User: The target is a lipocalin/cytosolic fatty-acid binding domain-containing protein from Dothideomycetes.

Target sequence: MRVTSTVLALSSVASSLILPRQASVSNSSTPNVAAAQYDGKCFYPVPDTKFDLEAYLGTWYQVAGTPFGPTAGARCVSANYSLNGNGTVRVVNSATVGSRPIDIIGTATPVDSVYGAGGAFVVNFPGASSMSECPGPNYIVQDYAVEWAIVQTQNWNTLYILCRERQPAPASIDAWIDRAVAFGSDASAIQKFNQTGCDGN

Starting nanobody, numbered sequentially: QVQLQESGGGLVQAGGSLRLSCAASGTNYDFPAMGWYRQAPGKERELVAGITYDESTYYADSVKSRFTISRDNAKNTVYLQMNSLKPEDTAVYYCAAILFLIFPIYYWGQGTQVTVSS

The predicted pose of the binder on its target:
Amino acid sequence: MRVTSTVLALSSVASSLILPRQASVSNSSTPNVAAAQYDGKCFYPVPDTKFDLEAYLGTWYQVAGTPFGPTAGARCVSANYSLNGNGTVRVVNSATVGSRPIDIIGTATPVDSVYGAGGAFVVNFPGASSMSECPGPNYIVQDYAVEWAIVQTQNWNTLYILCRERQPAPASIDAWIDRAVAFGSDASAIQKFNQTGCDGN
Amino acid sequence: QVQLQESGGGLVQAGGSLRLSCAASGTNYDFPAMGWYRQAPGKERELVAGITYDESTYYADSVKSRFTISRDNAKNTVYLQMNSLKPEDTAVYYCAAILFLIFPIYYWGQGTQVTVSS
């Protein structure tokens, strides 16, 4: 389903437009999207049926997705995933804010197979809370390949488009955005993320 | 542990002004975004204004031109100047600090009451 909001302006603070940006709105209605699992409270995208956790580990860079209200001031957004000894995944989310690098460590816990055979997790960070009241997974690998991943949350509230490289070809990012839209993401809500100037120093 | 401390709420006459402040502590990093949400009785919490580290701003339509958000990055503090207040601005105002990492992380303040009398 294509949404044709004319207010996908990245050029304006008032882009605002989050605006009729119903785009980014996950209202109480079911999204007009492909298959989802419903647990009595929320809808969850069906994860990739052939998810291989070991192949998914390592570093990913966020190259596109849906922002939260204002465009974020963080640059160089990345995550590193590795196994803990107890079967959970160690999550290290990193970014640069101003001139300072930030690392936040959390845990991704696999969920019941009713949400899909692998590829769905609950990610938690100490001291943080979600705005969602959904009891199921909040990190769902909807589709992926060696170089890219499309990660969705409950009710299609948030999208992460991840890549193994910081700066893939712009046409590749456009293709991944189109694929996320085919899986039910709102095209008008998707923005590209800045991965320039991120070599650490 | 991250803590957000709001101040500046209170009772004010319609047409008046208040300035809210929210200081973040308990962290060695700066937040890429901070903002103010509000919740009136019987209503859902709504985003009022947001500001990024490089000071790009967002405002809900209902408060544009009346409210101004700003931040002092050295103090990890965000401010909301509220002018021309209306009774419909009455709500509990919550400070939020937001990490736009691959999984969005919100830290919330305890809230401060703003009451605008007619």

Reply: All structures and binding changes here come from computation rather than measurement.

User: What does Asp30→Glu/Ile102→Tyr do? The binder's Asp30 grazes target Val97 and Ile102, while its own Ile102, in CDR3, packs against target Gln62, Val77, Ser78, Ala79 and Leu162.

Reply: Predicted affinity is lower, and the mutant cannot be placed reliably. Tyrosine may be too large for that recess, though the two changes are not separated.

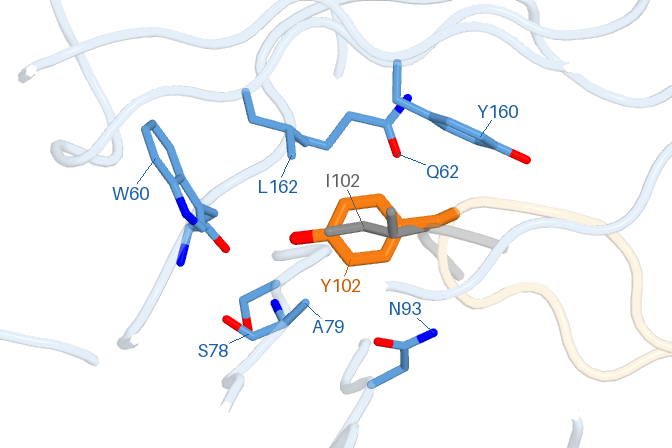
Ile102→Tyr near target Gln62, Ala79 and Leu162, with the old side chain gray, the new one orange and target residues blue. The close-ups each come from a single predicted structure, whose polar contacts are dashed; only those that persist from model to model count as bonds in the text.

User: And Thr52→Ser/Pro104→Trp? Thr52 in CDR2 touches target Ala72 and Gly73, and Pro104 in CDR3 meets target Tyr160.

Reply: This is predicted to bind far better and becomes the best design so far. Ser52 makes no lasting contact, but Trp104 spreads across target Thr66, Pro67, Phe68, Thr158 and Tyr160, with a backbone hydrogen bond to Tyr160. The broad indole probably covers surface that proline cannot reach.

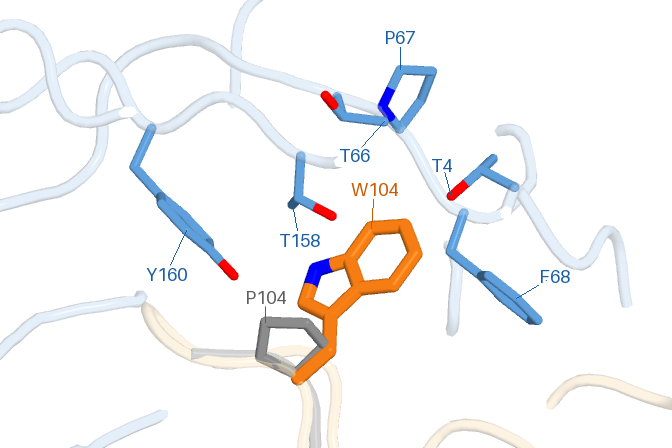
Pro104→Trp beside target Pro67, Phe68 and Tyr160.

User: What about Asn28→Trp/Trp104→Met/Tyr107→Leu? Asn28 in CDR1 has a backbone hydrogen bond to target Arg100, Trp104 covers the patch just described, and Tyr107 lies on target Gly127 and Ala128.

Reply: Predicted binding is much weaker. The binder shifts, and none of the new residues holds a steady contact. Losing two flat aromatic surfaces from CDR3 plausibly contributes.

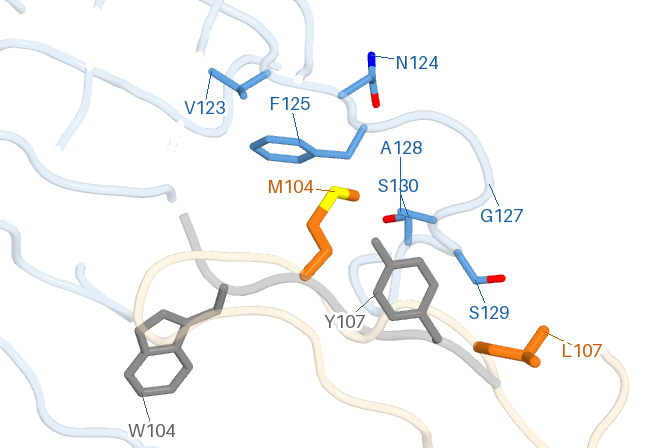
Trp104→Met/Tyr107→Leu with target Phe125, Gly127 and Ala128.

User: How does Asp30→Ser/Ser52→Pro/Ile102→Arg fare? Asp30 brushes target Val97, Arg100 and Ile102, Ser52 has no regular partner, and binder Ile102 sits against target Gln62, Ala79, Tyr160 and Leu162.

Reply: It ranks far worse, with no dependable binding arrangement. Burying a long, charged arginine could be costly, and proline might also distort CDR2.

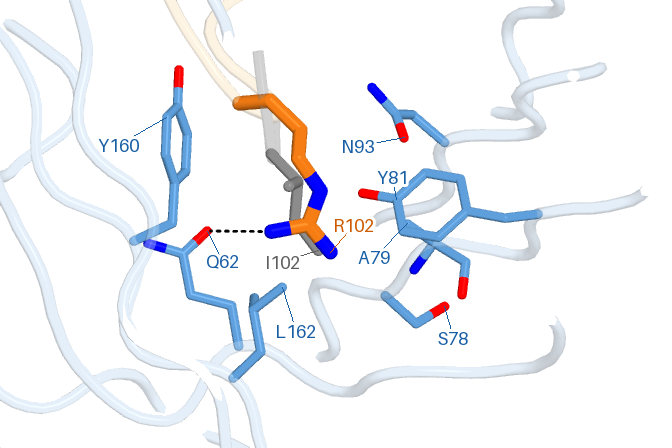
Ile102→Arg among target Gln62, Tyr160 and Leu162.

User: Take Phe103→Ser/Ile105→Tyr. Phe103 contacts target Val123, Phe125 and Asn138, and Ile105 contacts target Ile104 and Phe125.

Reply: The pair is expected to reduce affinity sharply, and the complex is uncertain. Both old residues meet a largely hydrophobic patch, which serine may leave uncovered and tyrosine may crowd.

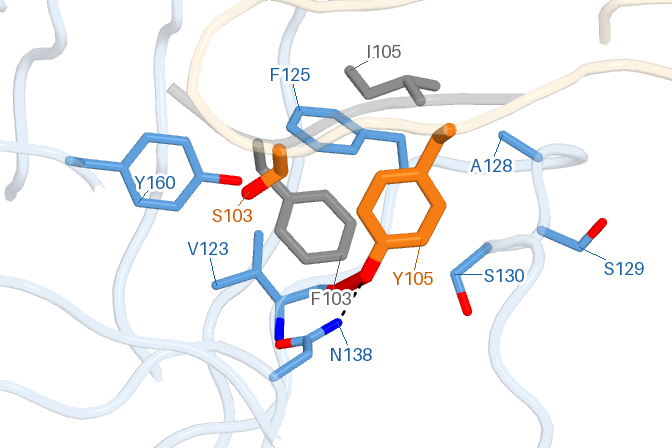
Phe103→Ser/Ile105→Tyr near target Val123 and Phe125.

User: What of Thr57→Val/Ile102→Met/Tyr106→Asn? Thr57 has no steady contact, and binder Ile102 occupies its recess. Tyr106 rests on target Met131 and pairs backbone to backbone with target Ser129.

Reply: Predicted affinity is far lower, without a trustworthy pose. Methionine stays hydrophobic but is longer and unbranched, while asparagine lacks a ring to lay against Met131. Either could matter.

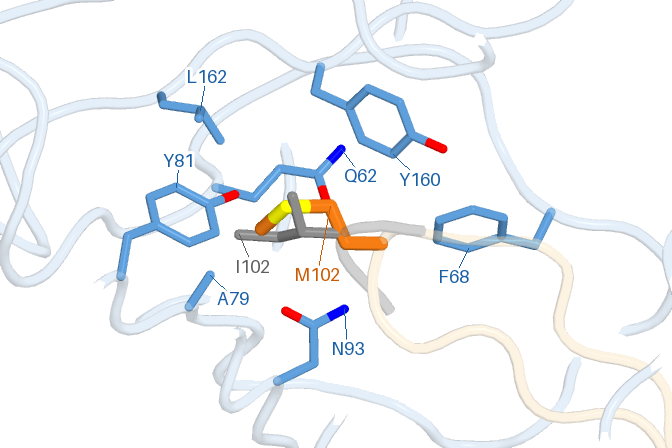
Ile102→Met beside target Gln62, Tyr160 and Leu162.

User: And Tyr53→Phe/Tyr107→Arg? Tyr53 leans on target Val97 and Gly98, and Tyr107 on target Gly127 and Ala128.

Reply: This mutant is predicted to bind much worse. Phe53 meets target Val97, Arg100 and Ile102, and Arg107 hydrogen-bonds to the backbone of target Gly127. However, the binder moves and Tyr29 leaves target Ile102 and Ile104, so the new contacts apparently fail to repay those lost.

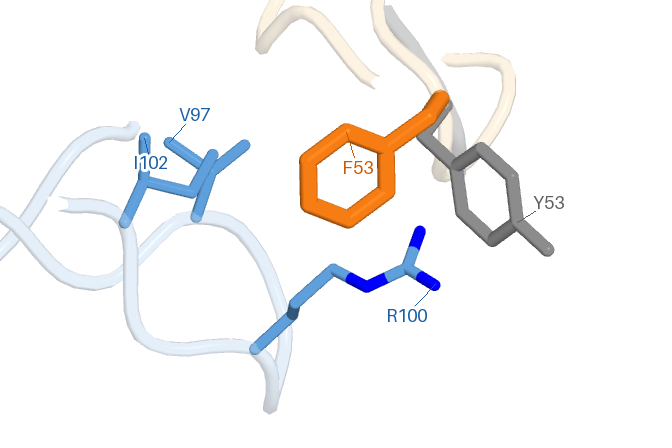
Tyr53→Phe near target Val97, Arg100 and Ile102, with the old binder overlaid on the new pose.

User: What happens with Pro32→Ile/Phe103→Ala/Ile105→Val? Pro32 touches target Gly73, Ala74 and Val97, while Phe103 and Ile105 share target Phe125.

Reply: It ranks much worse, and no convincing pose emerges. Shrinking both CDR3 residues may strip too much hydrophobic packing, though replacing proline could also alter CDR1.

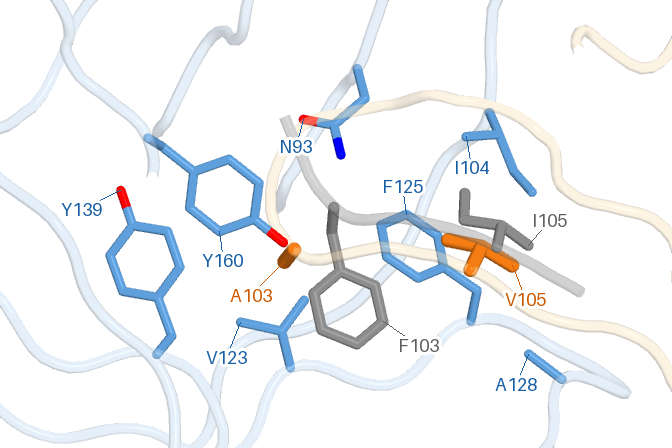
Phe103→Ala/Ile105→Val with target Ile104, Val123 and Phe125.

User: How about Tyr53→Gly/Tyr106→Ser? These tyrosines cover target Val97 and Gly98, and target Met131, respectively.

Reply: Predicted binding is far weaker, and the placement is unreliable. Serine could in principle keep the backbone bond to target Ser129, so the missing rings, or glycine's flexibility, are likelier causes.

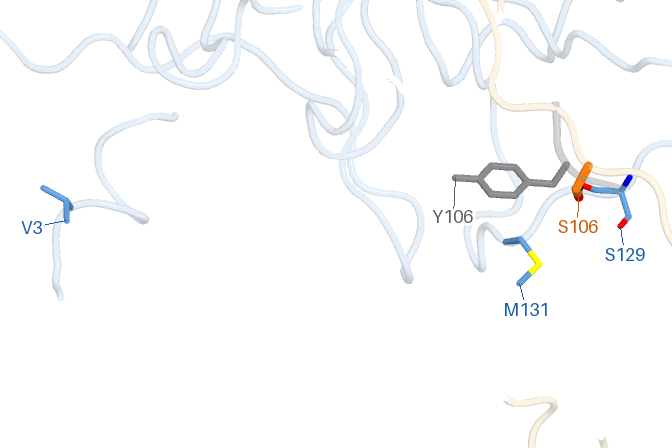
Tyr106→Ser next to target Ser129 and Met131.

User: Consider Leu99→Phe/Ile102→Val in CDR3. Leu99 touches target Ile104, and binder Ile102 contacts target Gln62, Ser78, Ala79, Tyr160 and Leu162.

Reply: This is expected to enhance affinity, making it the best design so far. Phe99 spans target Ile102 and Ile104. Val102 keeps most of the old packing and adds a backbone hydrogen bond to target Tyr160. A compact, branched residue may seat the loop better, which fits the poor showing of mutants with Tyr, Arg or Met here, but Phe99 may contribute too.

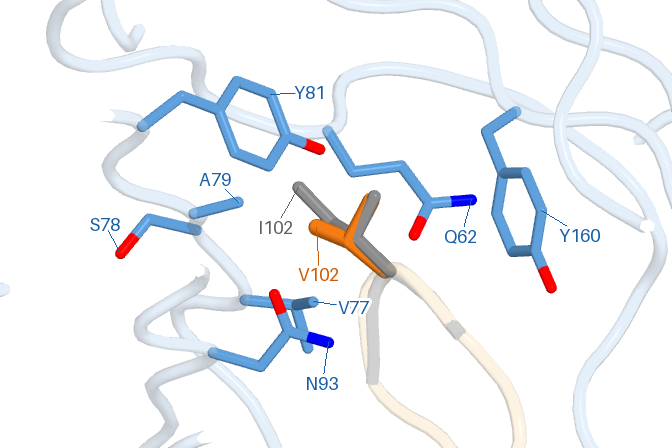
Ile102→Val near target Ser78, Ala79 and Tyr160.

User: What does Tyr58→Asn/Phe103→Val do? Tyr58 in CDR2 touches target Pro70, and Phe103 meets target Val123, Phe125 and Asn138.

Reply: Predicted affinity is about the same, so neither change is kept. Asn58 still reaches Pro70, Val103 packs against target Val123, Tyr139 and Tyr160, and Val102 gains a backbone hydrogen bond to target Asn93. Position 103 seems not to need a ring, perhaps just more hydrophobic bulk than serine or alanine offers.

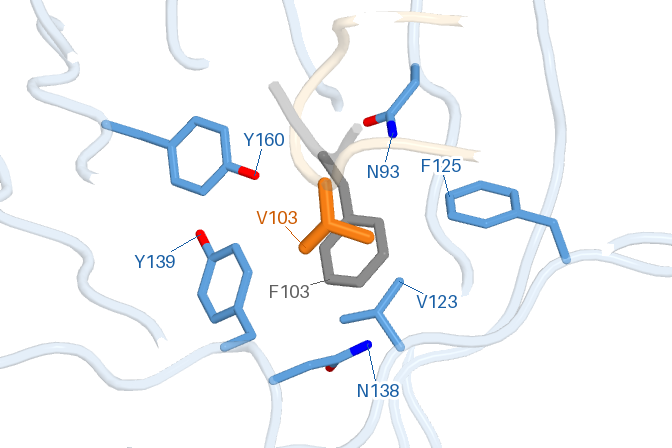
Phe103→Val among target Val123, Tyr139 and Tyr160.

User: And Phe100→Met/Tyr106→Glu? Phe100 lies against target Phe68, Gly69 and Ala72, and Tyr106 against target Ser129 and Met131.

Reply: The mutant ranks worse. Met100 loses Gly69. Glu106 keeps the Ser129 pairing and hydrogen-bonds to the backbone of Met131, but no longer packs against it. Val102 also loses target Tyr160. The added polar bond seems a poor trade for aromatic packing.

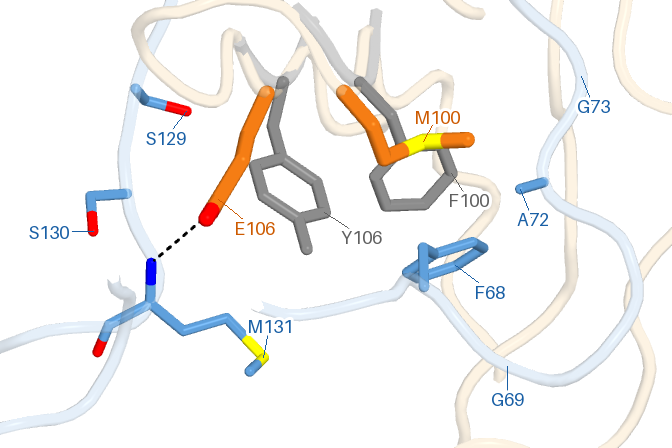
Phe100→Met/Tyr106→Glu with target Phe68, Ala72, Ser129 and Met131.

User: What about Pro32→Asn/Leu101→Gly/Phe103→Val? Pro32 contacts target Gly73, Ala74 and Val97, Leu101 contacts target Asn93 and Ile104, and Phe103 sits by target Val123 and Phe125.

Reply: Predicted binding is stronger, and this is now the best design so far. Asn32 hydrogen-bonds to the backbone of target Thr96, while Gly101 makes only glancing contact. Val103 packs against target Val123, Tyr139 and Tyr160, with a backbone hydrogen bond to target Asn93. Since Val103 brought no gain in its earlier pairing, Asn32's bond or glycine's freedom to turn may make the difference.

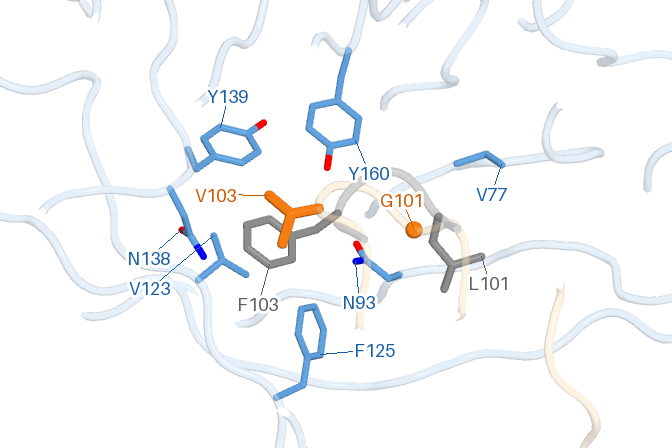
Leu101→Gly/Phe103→Val near target Asn93, Val123 and Tyr160.

User: Take Ser56→Gln/Gly101→Pro. Ser56 skims target Thr71 and Ala72, and Gly101 skims target Val77, Asn93 and Tyr160.

Reply: This is predicted to bind worse. Gln56 packs against Thr71 and Pro101 against Asn93, but Phe99 loses target Asn93 and Ser94, and Asn32 loses its hydrogen bond. Proline may constrain the loop in a way that displaces its neighbours.

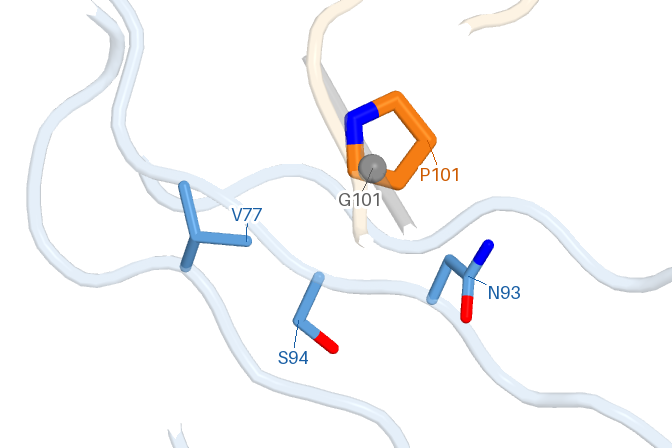
Gly101→Pro beside target Val77, Asn93 and Ser94.

User: How does Gly101→Gln/Val103→Pro/Tyr107→Leu compare? Gly101 has only light contacts, Val103 bonds through its backbone to target Asn93, and Tyr107 covers target Gly127 and Ala128.

Reply: Predicted affinity is much lower, with no reliable complex. Proline has no backbone NH to donate and could disrupt the Asn93 bond. Glutamine may crowd the turn, and Leu107 again removes a ring.

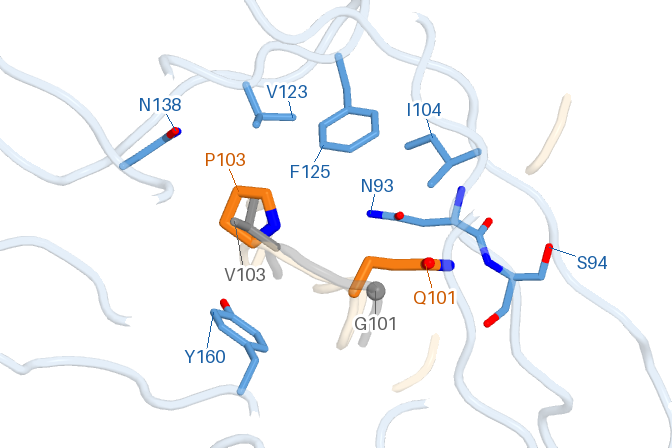
Gly101→Gln/Val103→Pro with target Asn93, Val123 and Tyr160.

User: And Asn32→Met/Tyr58→Trp/Trp104→Gln? Asn32 bonds to target Thr96, Tyr58 touches target Gly69 and Pro70, and Trp104 spans target Thr66 to Phe68, Thr158 and Tyr160.

Reply: These changes are expected to reduce affinity. Met32 and Trp58 find no steady partners. Gln104 keeps only Phe68 and the backbone bond to Tyr160, suggesting again that the indole's breadth matters.

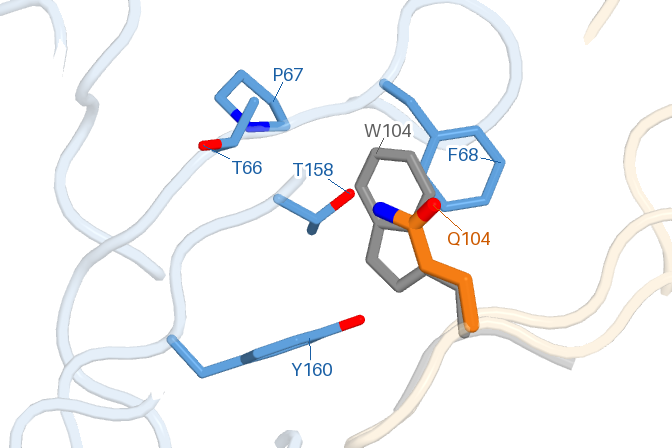
Trp104→Gln near target Pro67, Phe68 and Tyr160.

User: What of Asn28→Asp/Tyr29→Leu in CDR1? Asn28 has its backbone bond to target Arg100, and Tyr29 rests on target Ile102 and Ile104.

Reply: Predicted binding is essentially unchanged, so the best design so far stays. Leu29 covers both isoleucines, suggesting that a nonpolar surface is enough. Asp28 only grazes Arg100, and Asn32 loses its bond, but Asp30 forms a salt bridge with Arg100 that may compensate.

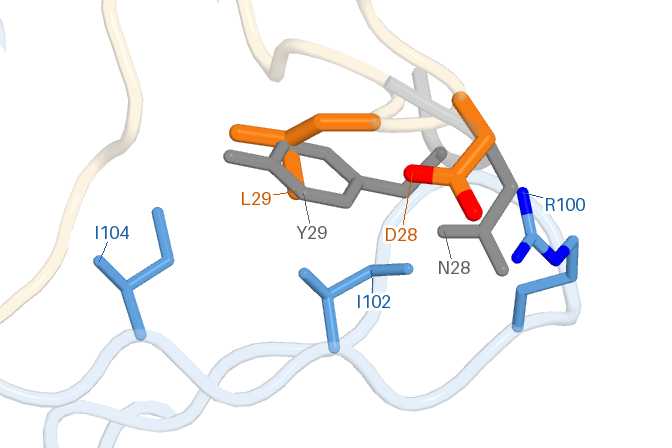
Asn28→Asp/Tyr29→Leu beside target Arg100, Ile102 and Ile104.

User: What does Asp30→Asn/Ala33→Val/Tyr58→Asn do? Asp30 brushes target Val97, Ala33 touches target Phe68, and Tyr58 lies on target Gly69 and Pro70.

Reply: Predicted affinity is higher, and the mutant becomes the best design so far. Asn30 still just brushes Val97, Val33 packs against Phe68, and Asn58 lightly touches target Phe68 to Thr71. Valine may fit Phe68 more snugly, but the contacts do not clearly explain the gain.

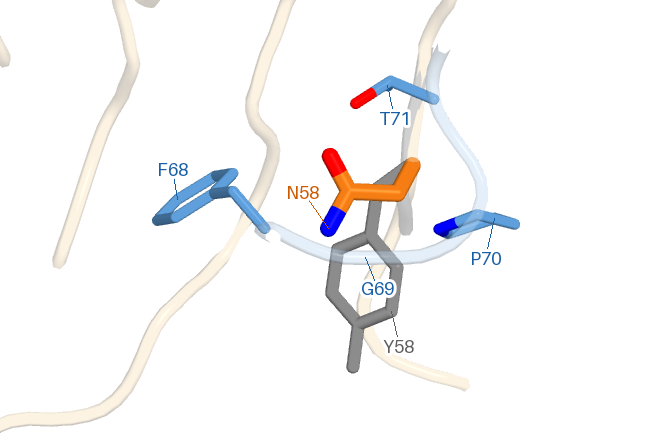
Tyr58→Asn alongside target Phe68, Gly69, Pro70 and Thr71.

User: Which design is best overall?

Reply: That last mutant, which is predicted to bind far better than the start and has a confidently modelled interface.

Final sequence: QVQLQESGGGLVQAGGSLRLSCAASGTNYNFNVMGWYRQAPGKERELVAGISYDESTNYADSVKSRFTISRDNAKNTVYLQMNSLKPEDTAVYYCAAIFFGVVWIYYWGQGTQVTVSS

It carries Asp30→Asn/Pro32→Asn/Ala33→Val/Thr52→Ser/Tyr58→Asn/Leu99→Phe/Leu101→Gly/Ile102→Val/Phe103→Val/Pro104→Trp.

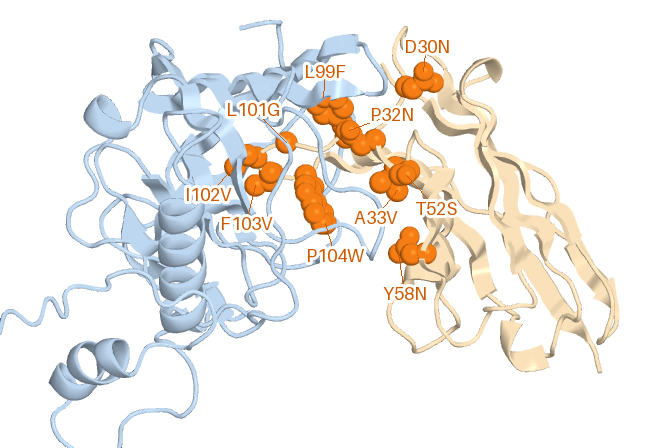
The final complex, with the target pale blue, the binder pale orange and side chains that differ from the start as orange spheres.

User: What does this target want from a binder?

Reply: The predictions favor a hydrophobic CDR3 with a compact tip and aromatic flanks. At the tip, that means glycine at binder position 101 and valines at 102 and 103, which pack against target Tyr139 and Tyr160 and bond through their backbones to target Asn93.

Around it, they favor Trp104 across target Phe68 and Tyr160, Phe99 on target Ile102 and Ile104, Phe100 on target Phe68, Ile105 on target Phe125, Tyr106 on target Met131, and Tyr107 on target Gly127 and Ala128. Support comes from a hydrophobic residue at binder position 29, Asn32 bonding to target Thr96, Val33 on target Phe68 and Tyr53 on target Val97.

The predictions argue against long, bulky or charged residues at binder position 102, proline at 101 or 103, serine or alanine at 103, and removing the rings at 104, 106 or 107. Because every mutant combines changes, each single-position preference remains an inference.